# An antibody Fv against a Rhodococcus antitoxin

Target, a Rhodococcus antitoxin or one domain of it: MLTYPEELSVTVRRVQDTIERIVGNGSVHGIRISVTPTGRIVALEIPPEAYNWSPDVLATRITAAHDLASADADEQARYARVELADDLRIRRIVSGIGQR

Starting Fv: VH: EVQLVESGAEVKKPGSSVKVSCKASGGTFRLYIITWVRQAPGQGLEWVGGFRIIRGIANYAQKFQGRVTITADESTSTAYMELTSLTSEDTAVYYCARFDLATLDGLSPWGQGTLVTVSS VL: DIQLTQSPSSLSASVGDRVTITCQASQDLSDDVNWYQQKPGKAPNLLIYDADRLHTGVPSRFRGSGSGTDFTFTISSLQPEDIATYYCQQNDLETATFGQGTRLEIK

Co-folded model of the target and the binder:
């Protein structure tokens, strides 16, 4: 039904939509952070016991949670890109076989 | 399992530089802080500095500011510590160790240590 | 940089004794202190992290406690293989300062 250029366009847009929806999550000592693949914070939860920590410890634990969230978002994005590369490889093979 | 393997022992003259490597195998290198700790003969452990791979940020002990550079290469999973303007006071075993951001379990594992000897 | 001061600097004890080592920080670290064991000629080994959490595979005779500026490391019943030097360490992402160490010998 779709031509090869149209199938490729749908596949690329599907992967782009998946990446745009990615939220990476990280948790350190009850601090929870959610980030986009660019590292932008979209959620931050600080547990009540954090008010007993020194300011330096709180800051350190927040940056650790952000690092974990960022790594999670990056890994999700990496899988989405690997899926696209595999799909394009299969489509080339199928297209090459179908050409006569 | 994660292992850290350091480069071999070095003998250096005063005023020269040394660069020790630390190759990680296993685990997720980008989630590490590679930490460098030295131990002079008969002395305690002394933190030199560390490199937070995911951020590309180095932190150094004040004693070594201006003489040490810590870097990493993600493509080879290898961290490096370079110490310049060597004196006999820099003779020590230099360890690398991993702090894993995924677990936060302190420094584990440690490399085997690299003996650096500075003598005229 | 913060300072960690261990006490005592060295001690001798008999097999079966309870051994206690303290670590005092120059500022509030909350529970961000680790303890390491280093046997002669070997790299250090992590024993305790975050003041009181036992690292995987570490015998239960090792214990840590404390928070803020005052931390304690205890061996409940000293074994011959526990001859080592013990270090406290600031468990921080930016710095990793060590105490001066406590050398433990067996009588």
């Amino acid at each position: 039904m779709l031509t090869y250029p149209e199938e490729l366009s749908v596949t690329v847009r599907r992967v782009q939509d998946t990446i745009e929806r990615i939220v990476g999550n990280g948790s350190v000592h009850g601090i929870r952070i959610s980030v986009t693949p660019t590292g932008r914070i979209v959620a931050l939860e600080i547990p009540p016991e954090a008010y007993n920590w020194s300011p330096d410890v709180l800051a350190t634990r927040i940056t650790a949670a952000h690092d974990l969230a960022s790594a999670d978002a990056d890994e999700q994005a990496r899988y989405a890109r690997v899926e696209l590369a595999d799909d394009l490889r299969i489509r080339r093979i199928v297209s090459g076989i179908g050409q006569r | 399992e994660v292992q850290l393997v350091e480069s071999g022992a070095e003998v250096k003259k005063p005023g020269s530089s040394v660069k020790v490597s630390c190759k990680a195998s296993g685990g997720t290198f980008r989630l590490y802080i590679i930490t460098w700790v030295r131990q002079a003969p008969g002395q305690g452990l002394e933190w030199v500095g560390g490199f937070r791979i995911i951020r590309g940020i180095a932190n150094y002990a004040q004693k070594f500011q201006g003489r040490v550079t810590i870097t990493a290469d993600e493509s080879t999973s290898t961290a490096y510590m370079e110490l310049t303007s060597l004196t006999s006071e820099d003779t020590a075993v230099y360890y690398c160790a991993r702090f894993d951001l995924a677990t936060l379990d302190g420094l584990s594992p440690w490399g085997q240590g690299t003996l650096v000897t500075v003598s005229s | 940089d913060i300072q960690l001061t261990q006490s005592p600097s060295s001690l001798s004890a008999s097999v079966g004794d309870r051994v206690t080592i303290t670590c005092q920080a120059s500022q509030d670290l909350s529970d961000d202190v680790n303890w390491y064991q280093q046997k002669p000629g070997k790299a250090p080994n992590l024993l305790i992290y975050d003041a009181d959490r036992l690292h995987t595979g570490v015998p239960s005779r090792f214990r840590g406690s404390g928070s803020g500026t005052d931390f304690t490391f205890t061996i409940s019943s000293l074994q011959p293989e526990d001859i080592a030097t013990y270090y406290c360490q600031q468990n921080d992402l930016e710095t990793a300062t060590f105490g001066q160490g406590t050398r433990l010998e067996i009588k």

The site is a largely helical stretch from Asn52 to Asp74, with Ser27, Val28 and His29 alongside. Binder residues carry H: or L: for heavy or light chain, target residues have no prefix, and numbering runs sequentially along each chain.

Initially, H:Arg30 pairs with Asp74, H:Arg52 and H:Arg55 with Asp67, and L:Asp31 and L:Asp32 with Arg61. Each mutant is compared with the parent sequence, the best design so far. All structures and binding outcomes here are computed predictions, not measurements.

## The light-chain loops

What happens when CDR-L1 takes L:aspartate 31 to glutamine and L:aspartate 32 to tyrosine? Predicted affinity falls. Both aspartates form salt bridges with Arg61 in the parent, and the neutral mutant has no reliable pose. Arg61 probably favors some negative charge nearby.

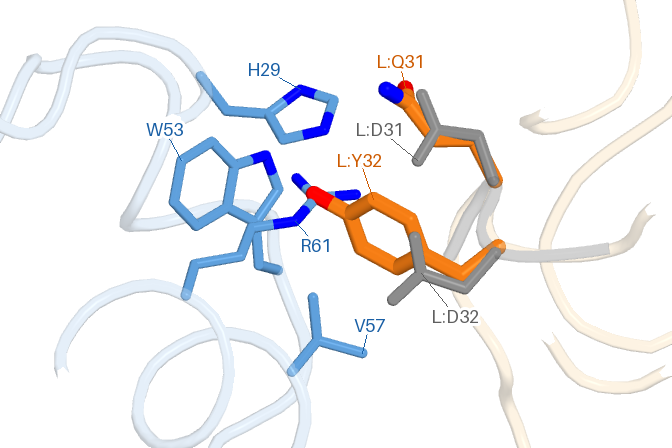
L:Asp31 to Gln and L:Asp32 to Tyr, overlaid on the parent pose near Val57 and Arg61, with old side chains gray, new ones orange and target residues blue. Only one of the repeated predictions is pictured each time, with dashes for its possible hydrogen bonds; the discussion ignores those that don't recur across predictions.

How does L:serine 30 to glutamate, with L:aspartate 92 to glutamate in CDR-L3, fare? The predicted effect is negative. The serine rests against Val57 and the aspartate hydrogen-bonds to Thr60. Longer side chains may fit poorly here, but the mutant's placement is uncertain.

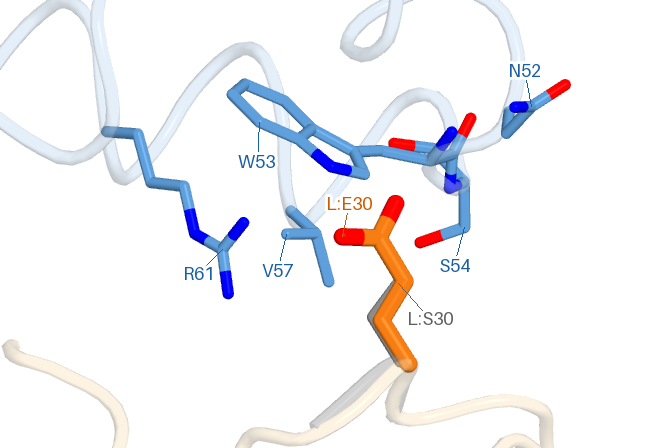
L:Ser30 to Glu, overlaid on the parent pose near Trp53, Ser54 and Val57.

What about L:aspartate 28 to glycine with L:leucine 93 to tyrosine? This is expected to be a weaker binder, with no dependable pose. The aspartate only grazes Ser54, while the leucine lies against Thr60 and Ala64. A ring may crowd that helix face, or glycine may loosen CDR-L1.

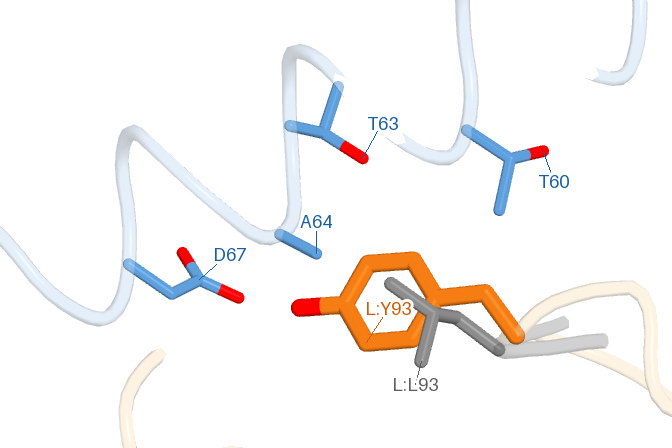
L:Leu93 to Tyr, overlaid on the parent pose near Thr60, Thr63 and Ala64.

## CDR-H2 and the light-chain rim

What does H:isoleucine 54 to valine do in CDR-H2? Predicted affinity rises sharply, and this mutant becomes the parent sequence. Valine keeps the packing against Asp67 and Ala71. Hydrogen bonds appear from H:Arg55 to Ser70 and L:Gln27 to Asp56, and H:Leu104 meets His29. Meanwhile H:Leu31 leaves Ala71, and L:Asp50 loses its bond to His29. The smaller side chain may let the Fv settle differently.

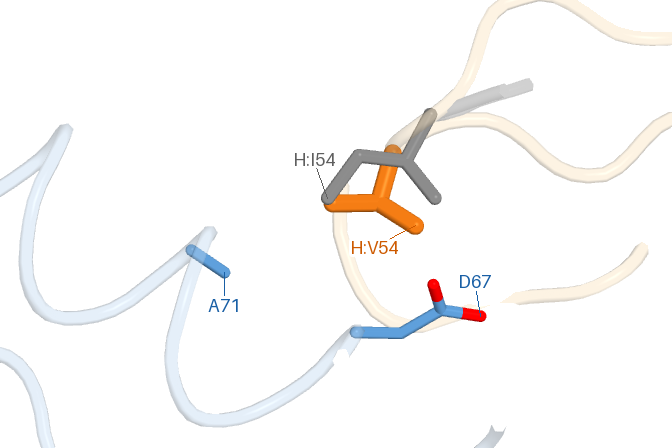
H:Ile54 to Val beside Asp67 and Ala71.

Does L:leucine 29 to isoleucine matter? Predicted affinity falls. Either residue just brushes Val57, but the salt bridge from L:Asp32 to Arg61 disappears. Branching nearer the backbone may reshape CDR-L1.

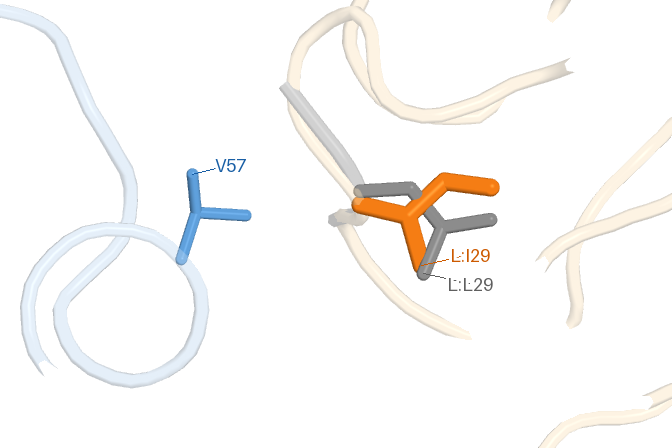
L:Leu29 to Ile beside Val57.

What if L:leucine 29 to isoleucine comes with L:aspartate 50 to threonine and L:leucine 93 to methionine? The predicted effect is strongly negative, and the pose is unresolved. In the parent, L:Asp50 of CDR-L2 lightly touches His29 and Arg61, while L:Leu93 covers Thr60, Thr63 and Ala64. Lost charge or altered packing could add to the isoleucine's cost.

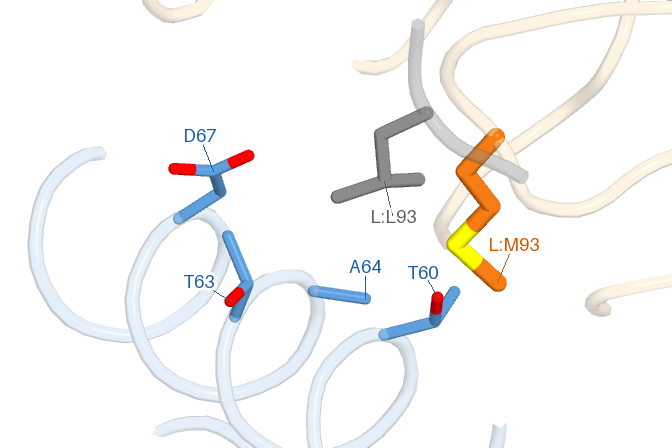
L:Leu93 to Met, overlaid on the parent pose near Thr60, Thr63 and Ala64.

How does L:glutamate 94 to arginine fare in CDR-L3? A much weaker binder is expected, without a trustworthy pose. The glutamate has no persistent target contact, so direct interactions cannot explain this. Charge reversal might disturb the loop.

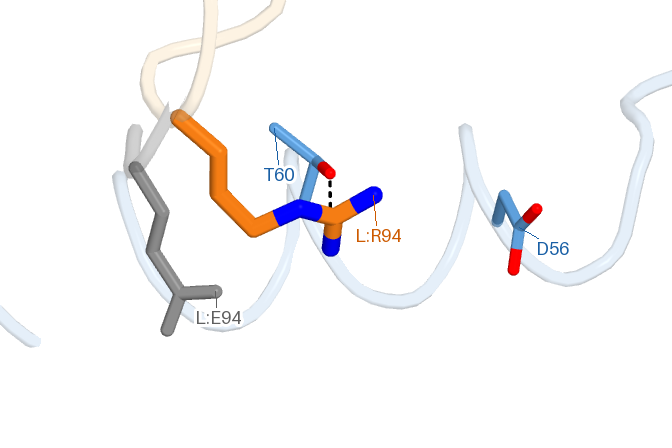
L:Glu94 to Arg near Asp56 and Thr60.

What follows from H:arginine 55 to lysine? Predicted affinity falls steeply, and no clear pose emerges. Arginine forms a salt bridge with Asp67 and hydrogen-bonds to His66 and Ser70. Lysine keeps the charge but probably cannot span these partners as the broad guanidinium group does.

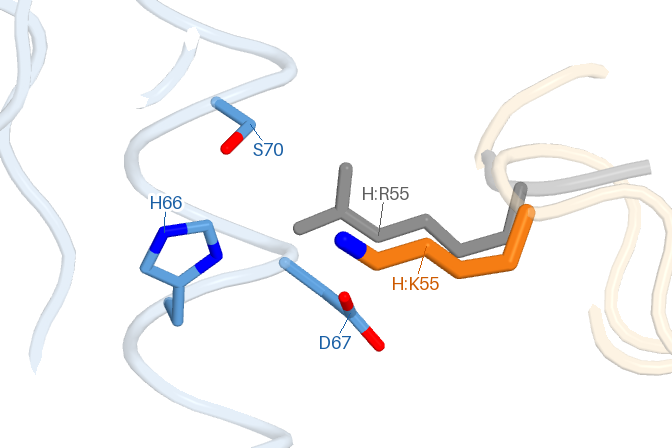
H:Arg55 to Lys near His66, Asp67 and Ser70.

## CDR-H3 and its neighbors

What comes of combining H:valine 54 to methionine, H:leucine 101 to phenylalanine and L:aspartate 50 to glutamate? The mutant is expected to bind far more weakly and cannot be placed reliably. All three side chains grow, and both heavy-chain positions sit against Asp67 in the parent, so crowding is plausible.

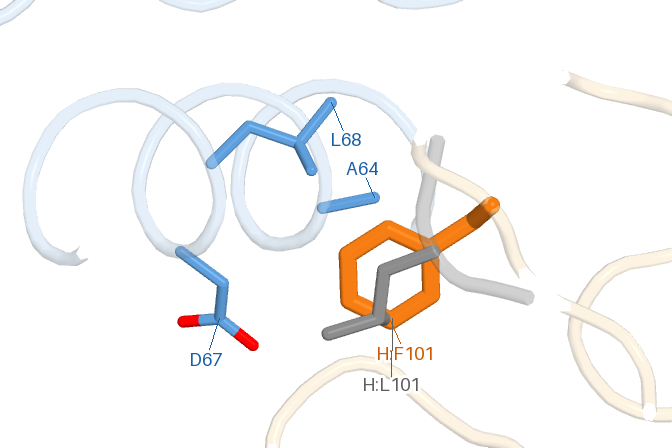
H:Leu101 to Phe near Ala64, Asp67 and Leu68.

And H:leucine 101 to glutamine with L:leucine 93 to glycine? The predicted effect is heavily negative, with an uncertain pose. The leucines cover the helix from Thr60 to Asp67. One turns polar and the other loses its side chain, probably sacrificing nonpolar packing.

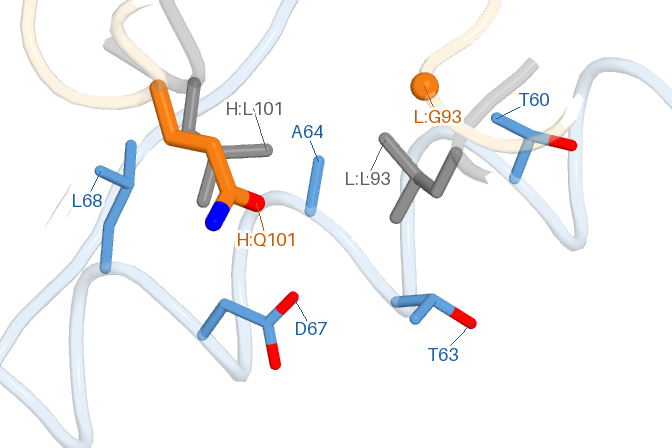
H:Leu101 to Gln and L:Leu93 to Gly along Thr60, Ala64 and Asp67.

What about L:leucine 29 to aspartate with L:leucine 93 to histidine? Predicted affinity falls a long way, and no convincing pose remains. A charge near Val57 may unsettle CDR-L1, and a polar ring may suit Thr60, Thr63 and Ala64 less well than leucine.

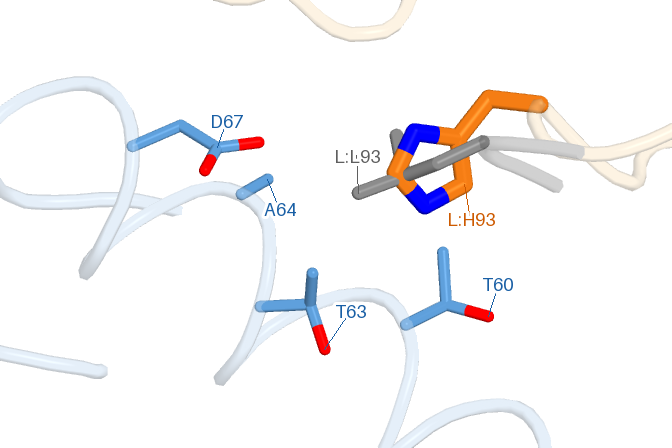
L:Leu93 to His near Thr60, Thr63 and Ala64.

How does H:leucine 101 to tyrosine perform alone? It is expected to be a weaker binder. Tyrosine keeps the Asp67 packing, hydrogen-bonds to that residue and reaches Ala64 and Leu68. However, H:Arg55 loses Ser70 and L:Leu93 loses Thr60, suggesting that the ring gains contacts by displacing others.

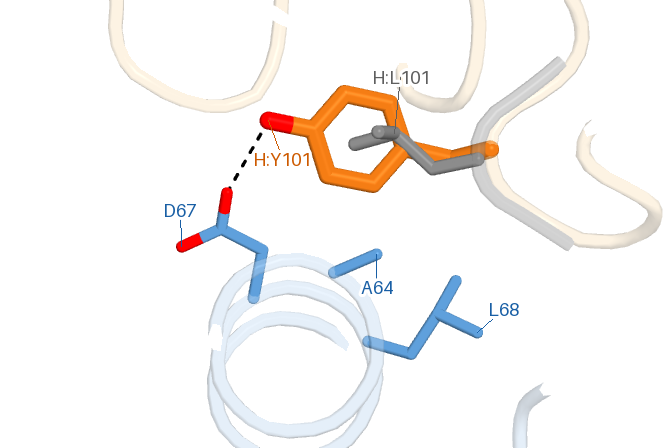
H:Leu101 to Tyr beside Ala64, Asp67 and Leu68.

What do H:alanine 102 to serine and L:aspartate 92 to asparagine bring? The predicted effect is positive, and both enter the parent sequence. Position 102 still skims Ser27, Val28 and Leu68, and position 92 still packs against Thr60. These unchanged contacts leave the gain unexplained, and neither mutation can be credited alone.

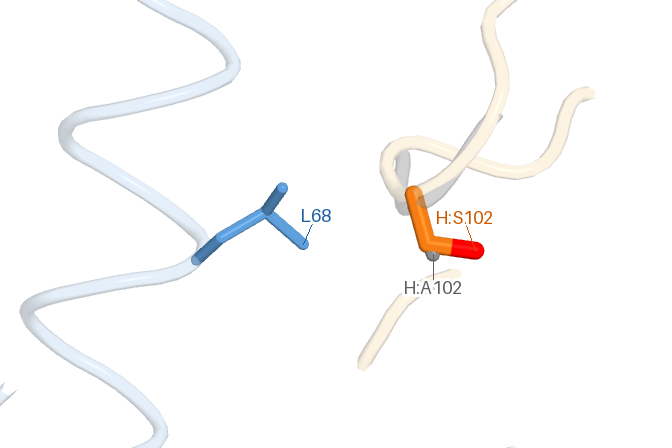
H:Ala102 to Ser beside Leu68.

## Loops around the helix

What is the effect of H:arginine 55 to serine? A far weaker binder is expected, with no settled pose. Short, neutral serine cannot replace the salt bridge to Asp67 and is unlikely to reach His66. Together with the lysine mutant, this suggests that both charge and shape matter.

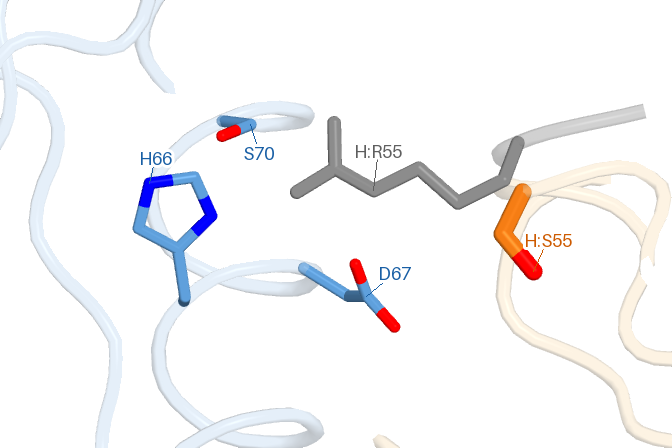
H:Arg55 to Ser near His66, Asp67 and Ser70.

What if H:serine 102 to alanine accompanies L:asparagine 92 to glycine and L:glutamate 94 to lysine? Predicted affinity falls sharply. Alanine grazes only Leu68, glycine gives up Thr60, and lysine, like glutamate, finds no steady partner. H:Leu104 also loses His29 and Arg61, so the disruption appears to spread beyond the mutated positions.

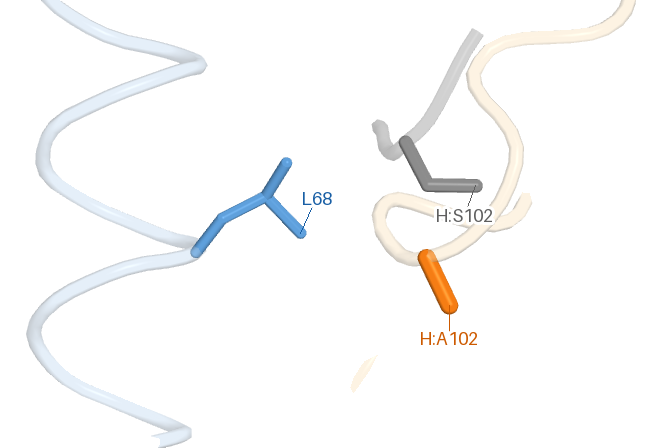
H:Ser102 to Ala beside Leu68.

How do H:valine 54 to isoleucine, L:aspartate 32 to alanine and L:asparagine 91 to glutamine fare together? Predicted affinity rises, and all three join the parent sequence. Valine by now packs only against Asp67, whereas isoleucine also reaches Ala71. Position 32 barely meets Val57 and Arg61 before or after, and position 91 has no lasting target contact. L:Asp50 regains its bond to His29, while H:Arg55 loses its packing on Asp67. The preference at position 54 may depend on its surroundings, but the companion mutations could equally explain the gain.

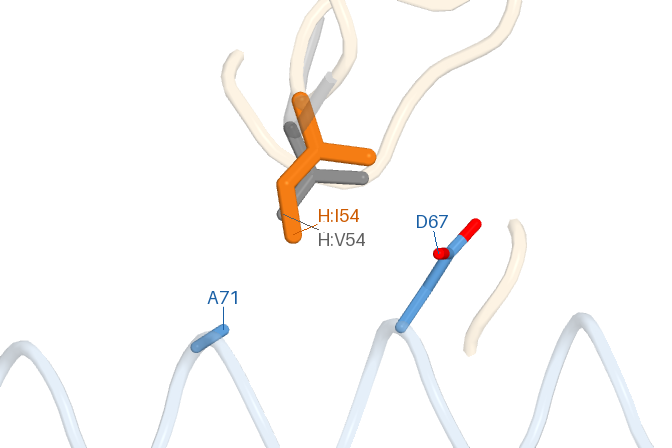
H:Val54 to Ile beside Asp67 and Ala71.

What results from H:serine 102 to aspartate, L:glutamine 27 to proline and L:leucine 93 to glutamate? The predicted effect is strongly negative. Aspartate keeps serine's contact with Leu68, proline loses a faint touch on Asp56, and glutamate only grazes Thr60 where leucine covered Thr60 and Thr63. The pose shifts, separating H:Arg55 from Ser70 and H:Leu104 from His29. Charges probably suit these uncharged patches poorly.

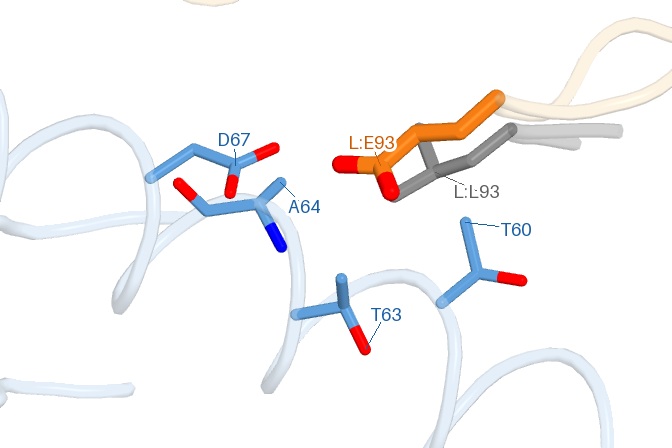
L:Leu93 to Glu near Thr60, Thr63 and Ala64.

Does H:serine 108 to aspartate in CDR-H3 make a difference? Predicted affinity is essentially unchanged, and the parent sequence stays. Neither residue engages the target steadily, which probably explains the tolerance.

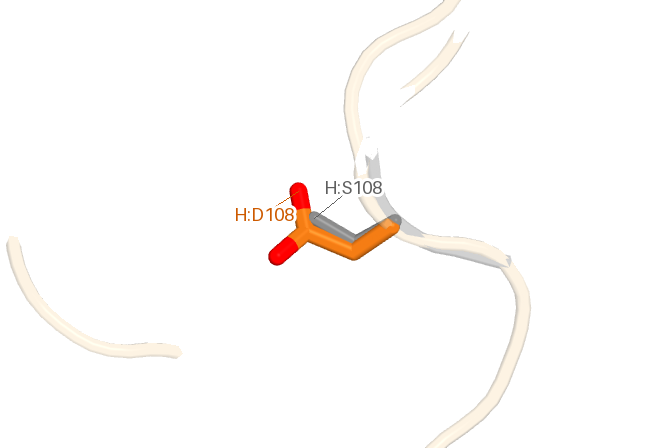
H:Ser108 to Asp, with no target residue close enough to draw.

## The whole interface

The best design carries H:Ser102, L:Ala32, L:Gln91 and L:Asn92, with H:Ile54 restored. It is expected to be a much stronger binder than the starting Fv, and its modelled interface is confident.

Final Fv: VH: EVQLVESGAEVKKPGSSVKVSCKASGGTFRLYIITWVRQAPGQGLEWVGGFRIIRGIANYAQKFQGRVTITADESTSTAYMELTSLTSEDTAVYYCARFDLSTLDGLSPWGQGTLVTVSS VL: DIQLTQSPSSLSASVGDRVTITCQASQDLSDAVNWYQQKPGKAPNLLIYDADRLHTGVPSRFRGSGSGTDFTFTISSLQPEDIATYYCQQQNLETATFGQGTRLEIK

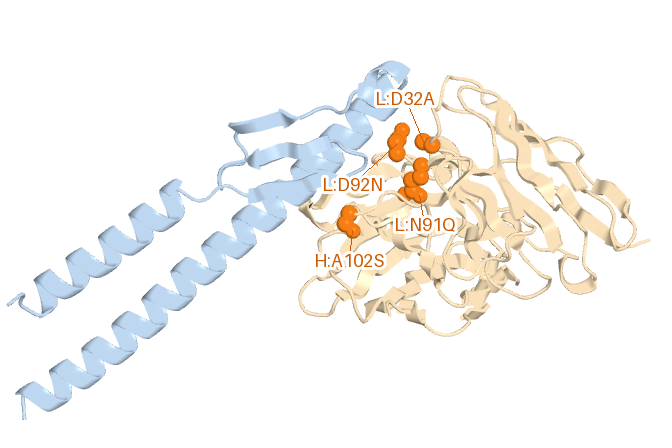
The final complex, with the target pale blue, the binder pale orange and side chains that differ from the start as orange spheres.

The predictions favor arginines facing the acidic end of the helix: H:Arg30 at Asp74, and H:Arg52 and H:Arg55 at Asp67. The evidence is clearest for H:Arg55, which also bonds to His66 and Ser70. On the light chain, L:Asp31 pairs with Arg61 and L:Asp50 bonds to His29, while the charge at L:32 appears dispensable in the final context.

Between these polar anchors, the predictions favor moderate aliphatic side chains: valine or isoleucine at H:54, and leucine at H:101 and L:93, although L:93 is only ever changed alongside other positions. H:Leu104, never mutated, covers Val28, His29, Arg61 and Ala64. Compact polar residues fit at H:102, L:30 and L:92.

The predictions argue against replacing H:Arg55 or L:Leu29, putting rings at H:101, putting rings or charge at L:93, and making L:94 positive.